# Designing a minibinder for an Hpt domain-containing protein

A tyrosine stands out on the helical face of this target, an Hpt domain-containing protein from Hymenobacter sp., with leucine and phenylalanine nearby and charged residues around them. The binder has 63 residues and meets this face with two helices. Every structure and binding outcome here is computed, not measured.

Target: MNDTLAKPFDPALLHARLAYFTGRRTRPVAARPAPALPPTSEPQLTSTLTLRPDWQLLEELAGGNDSFIQQIVQTFLNEAPSLEELLGAAFPADADKVAQVAHKLKGQVAYFGVPVLHTQLDELERSARRHDCAPCAPKLLAIRQQLGQLYPQLRARGEF

Starting binder: MSRRKRRLIQMFAQALRNVRRRRRRFERNRSGSPSRAERRYFRSLFDELEEEMREILREIARQ

Computed backbone of the complex, before any changes:
């Protein structure tokens, strides 16, 4: 029995568990692999391509070590929802915080080879460092939408 | 140093070497001339991966 409870105590894991409890809701949507674009008002943000992790990249980085992949996936699931919440709370008034959190999220999504999300986080970080966040509201929405697509795919991988 | 800590260090050190190998493969690949935007993305990607792995290794060493 690989005891998920007996893993070494990790403050980041505890933080993610608390965020999970406080932000938990019923599963976001029964998927609608909709032939139509899902979006709202920004068709170019939601291309016909669904965000998909580049598992081949992560497997290559892991060199066949599945424990590395599980560590990366679990760390992301434990930390990214809280970082997303902090990002939303800081936007747009606290530009220094937006830049800090966007930078952290950018580093974490790099493992998964997701270029649109990575680029949007990079652009948000740069805009925040120039104190030019206010026009970036559509970019923040797109970032949150893509994170919402990423979490379930990572949860499915982490169950193995 | 504990056995678990040594394993983590070895794991992330190997991953860092693998990132560097993957970067070299990208830089040698001539097929499909990457656009300026693609080159910018991949350069940033590999820089972030190396930075993140170095930071993790530093954090593990401090524990």
């Amino acid at each position: 029995m690989n005891d998920t409870l007996a893993k070494p105590f990790d403050p980041a894991l505890l933080h993610a568990r608390l965020a999970y409890f406080t932000g938990r809701r019923t599963r976001p949507v029964a998927a609608r692999p909709a032939p139509a674009l899902p979006p709202t008002s920004e068709p170019q943000l939601t291309s016909t391509l669904t965000l998909r992790p580049d598992w081949q990249l992560l497997e290559e980085l892991a060199g066949g070590n599945d424990s590395f992949i599980q560590q990366i996936v679990q760390t992301f699931l434990n930390e990214a929802p809280s970082l997303e919440e902090l990002l939303g709370a800081a936007f747009p008034a606290d530009a220094d915080k937006v830049a800090q959190v966007a930078h952290k999220l950018k580093g974490q999504v790099a493992y998964f080879g997701v270029p649109v999300l990575h680029t949007q986080l990079d652009e948000l970080e740069r805009s925040a460092r120039r104190h030019d966040c206010a026009p970036c509201a559509p970019k923040l929405l797109a970032i949150r939408q893509q994170l919402g697509q990423l979490y379930p795919q990572l949860r499915a991988r982490g169950e193995f | 140093m504990s056995r678990r800590k040594r394993r983590l260090i070895q794991m992330f050190a190997q991953a860092l070497r693998n990132v560097r190998r993957r970067r070299r493969r990208f830089e040698r690949n001539r097929s499909g001339s990457p656009s300026r935007a693609e080159r910018r993305y991949f350069r940033s990607l590999f820089d972030e991966l190396e930075e993140e792995m170095r930071e993790i290794l530093r954090e593990i060493a401090r524990q």

The binder's first helix lies against target E60, L61 and F68, while its second crosses target K106, A110, Y111 and H118. Substitutions always refer to the binder, and each mutant is built from, and compared with, the best design so far.

## Mutant 1

Does A15G improve modelled recognition of the target?

Prediction: No, recognition worsens. A15, in the first helix, rests on target F68. Glycine loses that contact and only grazes target L61, and the binder shifts, with its E48 gaining a hydrogen bond to the backbone of target G107. Losing a methyl group and some helix stability may explain the decline.

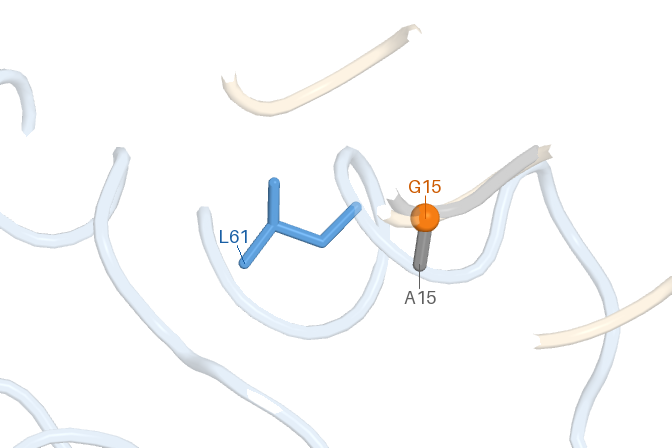
A15G near target L61, with the old binder overlaid on the new pose, the old side chain in gray, the new in orange and target residues in blue. Only one of the repeated predictions is pictured each time, with dashes for its possible hydrogen bonds; the text follows the consensus of the predictions, so the two can differ.

## Mutant 2

What happens to predicted binding with R25Q/L49F?

Prediction: It probably deteriorates sharply. Binder R25 forms a salt bridge with target E60, and L49, in the second helix, nestles against target L61, A110 and Y111. The mutant cannot be placed reliably. Lost charge or added bulk could be responsible.

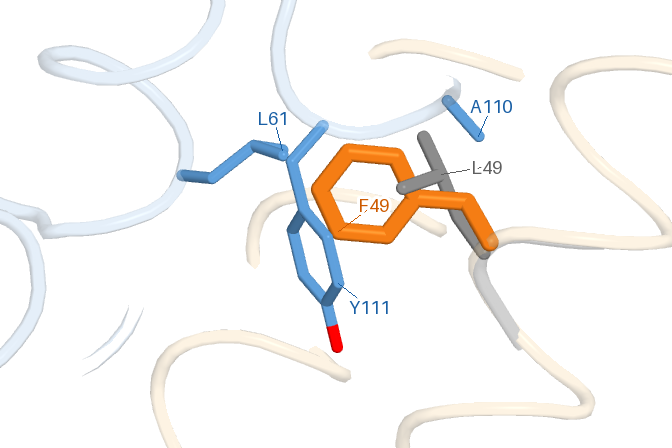
L49F overlaid on the earlier pose, beside target L61, A110 and Y111.

## Mutant 3

How would you sum up the computed effect of M11Y?

Prediction: A steep decline. M11, in the first helix, lies across target N65, S67 and F68. With tyrosine, no trustworthy complex emerges, suggesting that this spot suits a flexible chain better than a rigid ring.

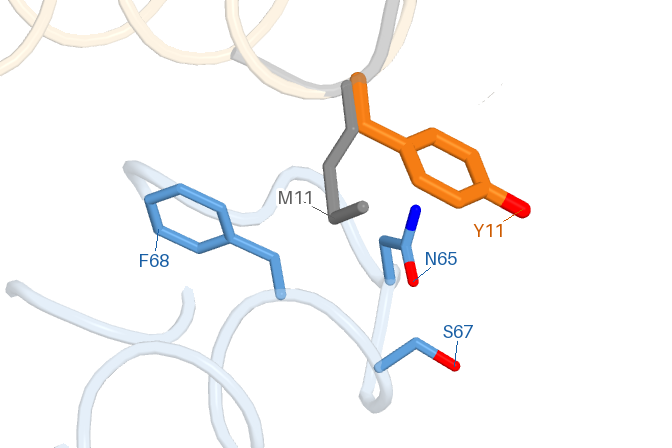
M11Y overlaid on the earlier pose, beside target N65, S67 and F68.

## Mutant 4

Is N18Q/L49Y expected to bind more strongly or more weakly?

Prediction: Much more weakly. Binder N18 touches target L61 and hydrogen-bonds to the backbone of target E60 and L61. Glutamine may be too long for those bonds, or tyrosine too large for the leucine's place. The mutant's position is too uncertain to tell.

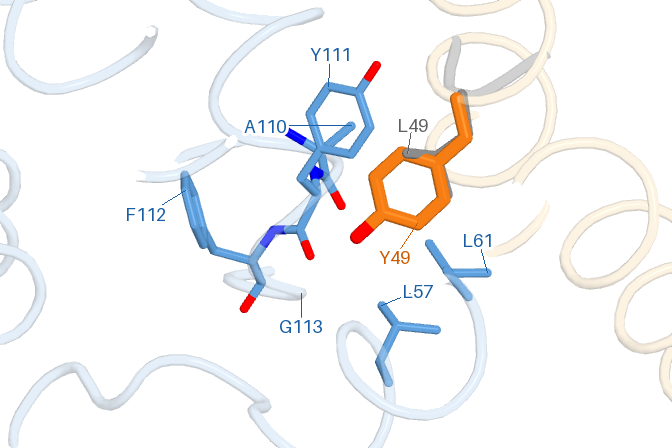
L49Y overlaid on the earlier pose, near target L61, A110 and Y111.

## Mutant 5

A quick check on E48P/L49Y: gain, loss or wash?

Prediction: A large loss, with no dependable binding arrangement. Binder E48 normally forms a salt bridge with target K106. Proline removes the charge and tends to disrupt helices, but the neighbouring tyrosine could also account for the result.

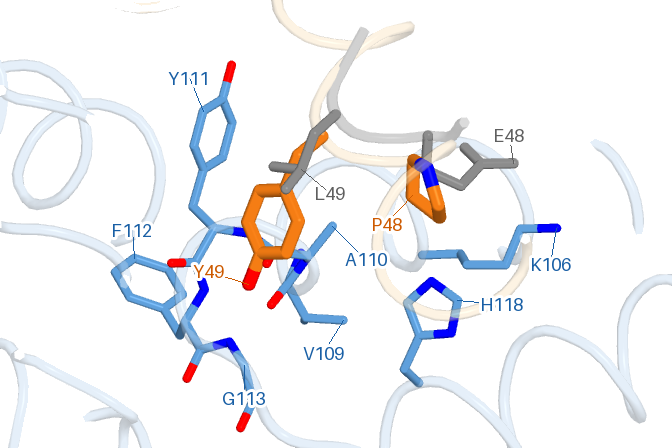
E48P/L49Y overlaid on the earlier pose, near target K106, A110 and Y111.

## Mutant 6

Does R22M/L49T improve modelled recognition?

Prediction: No, it worsens. Methionine gives up binder R22's salt bridge to target E60 and only brushes the surface. Threonine keeps contact with target L61 and Y111 but loses A110. The binder shifts and picks up contacts with target F21 and T22, which apparently do not compensate.

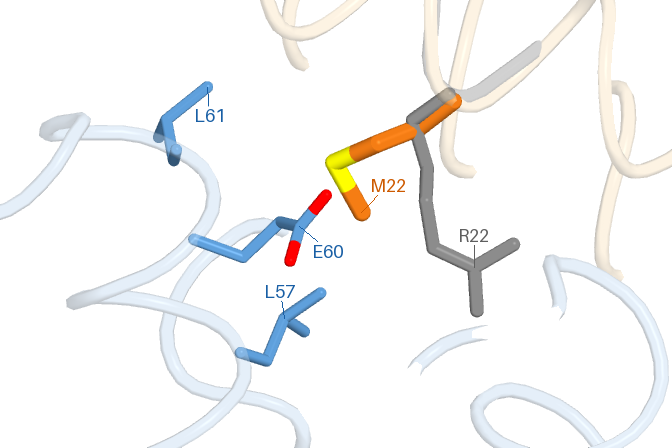
R22M near target L57, E60 and L61, with the old binder overlaid on the new pose.

## Mutant 7

What happens to predicted binding with A15M/E52Y?

Prediction: It probably deteriorates. Methionine reaches beyond target F68 to L61, I72 and Y111. In the second helix, tyrosine keeps E52's contact with target Y111 and adds G107 and Q108. However, the binder moves and its F12 loses target I72, so the extra bulk may disturb existing packing.

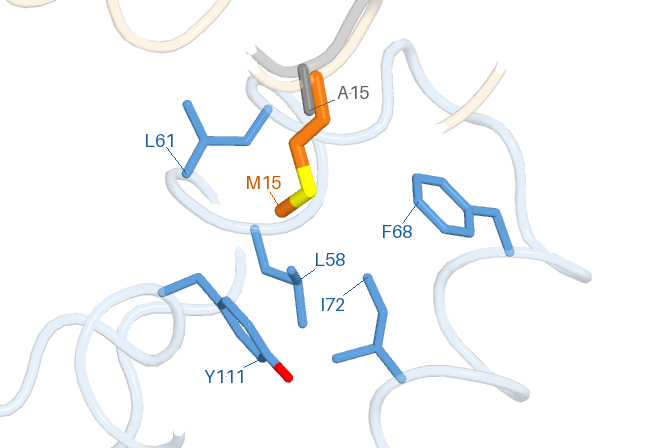
A15M among target L61, F68, I72 and Y111, with the old binder overlaid on the new pose.

## Mutant 8

How would you sum up the computed effect of L49M/E51L?

Prediction: A severe decline. Methionine replaces the branched leucine facing target L61, A110 and Y111, while leucine replaces a glutamate that only skims target H103. No reliable placement is found. Position 49 is again a suspect, although it never changes alone.

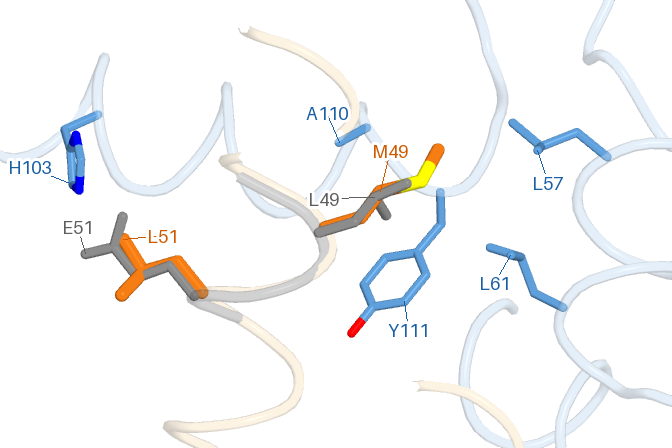
L49M/E51L overlaid on the earlier pose, near target L61, H103, A110 and Y111.

## Mutant 9

Is R4A expected to bind more strongly or more weakly?

Prediction: Neither; about equal. Near the start of the first helix, neither arginine nor alanine holds a lasting contact with the target. The best design so far is still the starting one.

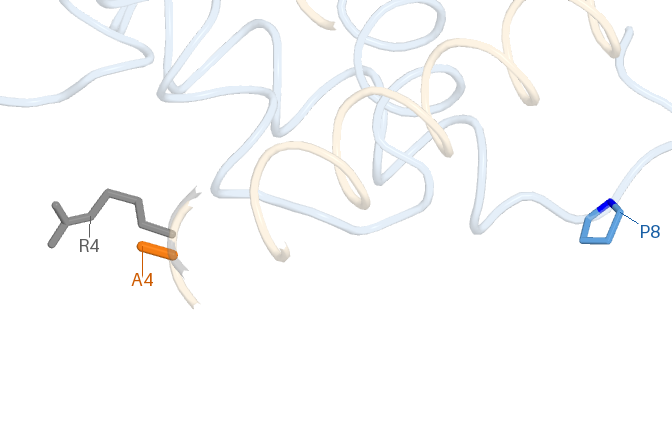
R4A, shown with target P8.

## Mutant 10

A quick check on V19A: gain, loss or wash?

Prediction: A large gain. V19, in the first helix, presses on target L61. Alanine hardly reaches it, but binder M53 now packs there. The smaller residue plausibly makes room for the second helix to close on L61, and alanine also favors helices more than valine does. V19A is carried forward.

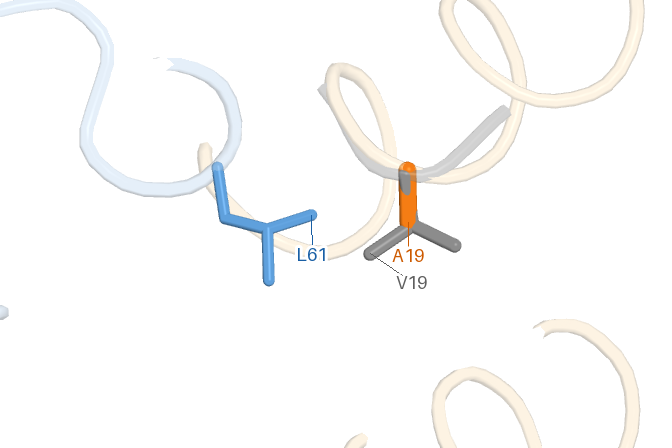
V19A beside target L61, with the old binder overlaid on the new pose.

## Mutant 11

Does R36F/L45Y improve modelled recognition?

Prediction: No, it worsens greatly. Binder position 36 has no persistent target contact before or after. Tyrosine keeps L45's contact with target A110, adds a hydrogen bond to its backbone and reaches target H118. Yet the binder shifts and, despite new contacts along the first helix, its M53 leaves target L61. The ring may be prying the second helix away, though R36F could contribute.

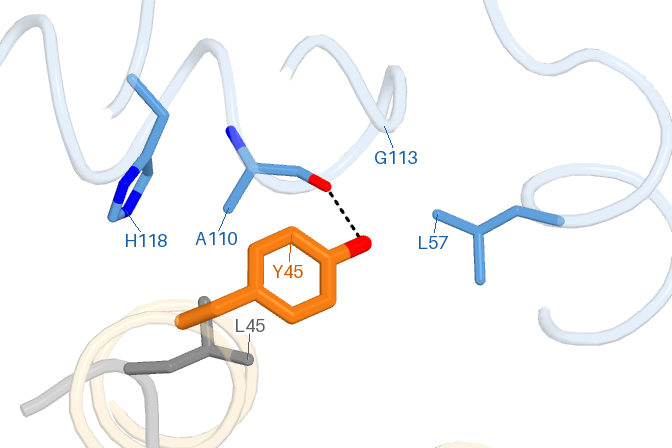
L45Y near target L57, A110, G113 and H118.

## Mutant 12

What happens to predicted binding with E52D?

Prediction: It probably improves. Binder E52 lies against target Y111 and forms a salt bridge with target K104. As the binder resettles, aspartate pairs with the target's R17 instead and adds a hydrogen bond to Y111 while still packing on it. The shorter chain seems to position its carboxylate better. E52D joins V19A.

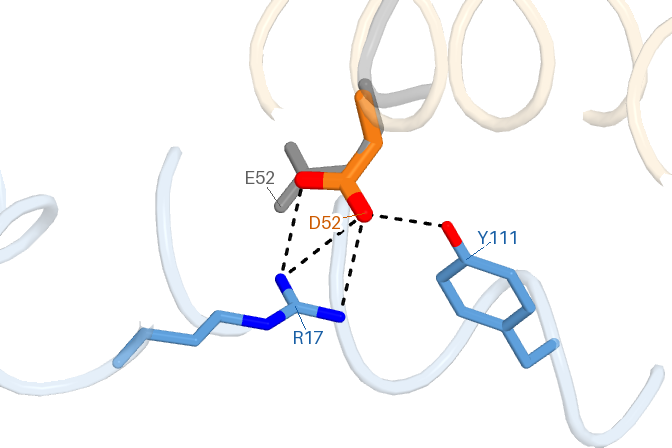
E52D with target R17 and Y111, with the old binder overlaid on the new pose.

## Mutant 13

How would you sum up the computed effect of F12Y/E48A?

Prediction: Improvement. At binder position 12, tyrosine keeps target F68 and I72 and trades target F21 for the polar Q71, which may suit its hydroxyl. Alanine at 48 gives up the salt bridge to target K106 and packing on H118, leaving only glancing contacts. The binder shifts, and its E51 gains a hydrogen bond to target H103. Neither substitution can take sole credit, and both are kept.

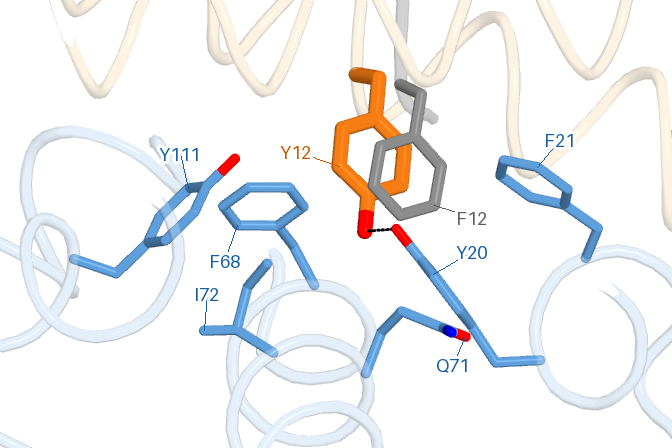
F12Y near target F21, F68, Q71 and I72.

## Mutant 14

Is R4Y expected to bind more strongly or more weakly?

Prediction: Neither; about the same. The binder moves, but tyrosine finds no steady partner on the target, just like arginine and alanine. R4 stays.

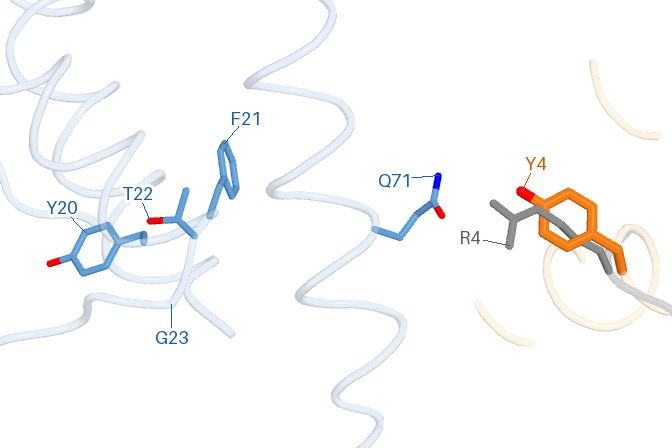
R4Y, shown with target Y20, F21, T22, G23 and Q71.

## Mutant 15

A quick check on E38T: gain, loss or wash?

Prediction: A wash. This position in the second helix makes no sustained target contact with either side chain. The pose changes without evident benefit, and E38 stays.

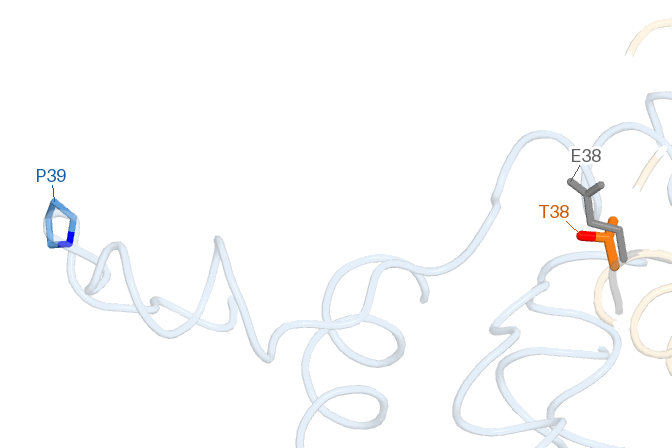
E38T, shown with target P39.

## Mutant 16

Does R30I improve modelled recognition?

Prediction: No; it is essentially unaffected. R30 sits in the loop between the binder's helices. Although the binder shifts, isoleucine engages the target no more than arginine does, and it is not kept.

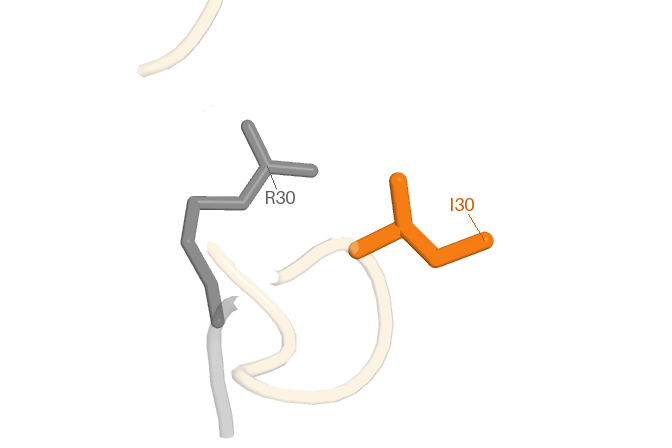
R30I, with the old binder overlaid on the new pose and no target residue close enough to draw.

## The resulting design

The best design overall is mutant 13, carrying F12Y/V19A/E48A/E52D. It is predicted to bind far better than the starting binder, and its interface is modelled with confidence.

Final binder: MSRRKRRLIQMYAQALRNARRRRRRFERNRSGSPSRAERRYFRSLFDALEEDMREILREIARQ

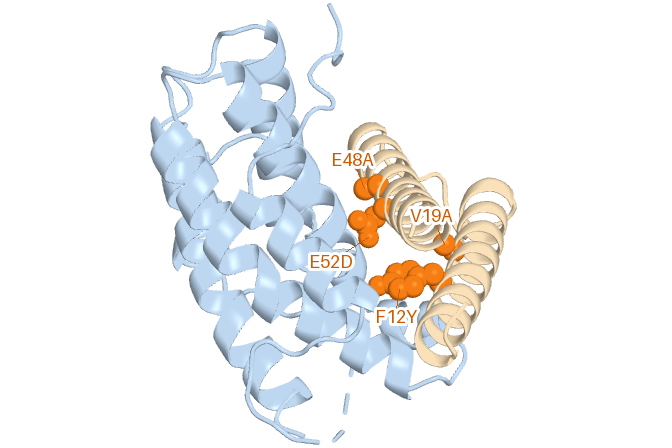
The final complex, with the target pale blue, the binder pale orange and side chains that differ from the start as orange spheres.

## What this target wants

The predictions favor a close hydrophobic fit around target L61, F68, A110 and Y111. Binder L45, L49 and M53 supply it from the second helix. On the first helix, target F68 is met by a flexible methionine at 11, an aromatic ring at 12 and alanine at 15. Alanine is clearly preferred to valine at 19, apparently letting M53 reach target L61.

Around this core, the favored design keeps binder N18 bonded to the target backbone, R22 and R25 paired with target E60, and a short acid at 52 bonded to target Y111. Binder Y41 and S44 meet target H118, and E51 meets target H103. The salt bridge from binder position 48 appears dispensable, at least alongside F12Y, while the substitutions tried at 4, 30 and 38 make little difference.

The predictions argue against tyrosine at binder position 11 and glycine at 15. They also suggest avoiding replacement of L49, bulkier residues at 15, 45 or 52, proline at 48, and loss of the polar contacts at 18, 22 and 25, though these warnings all come from paired substitutions.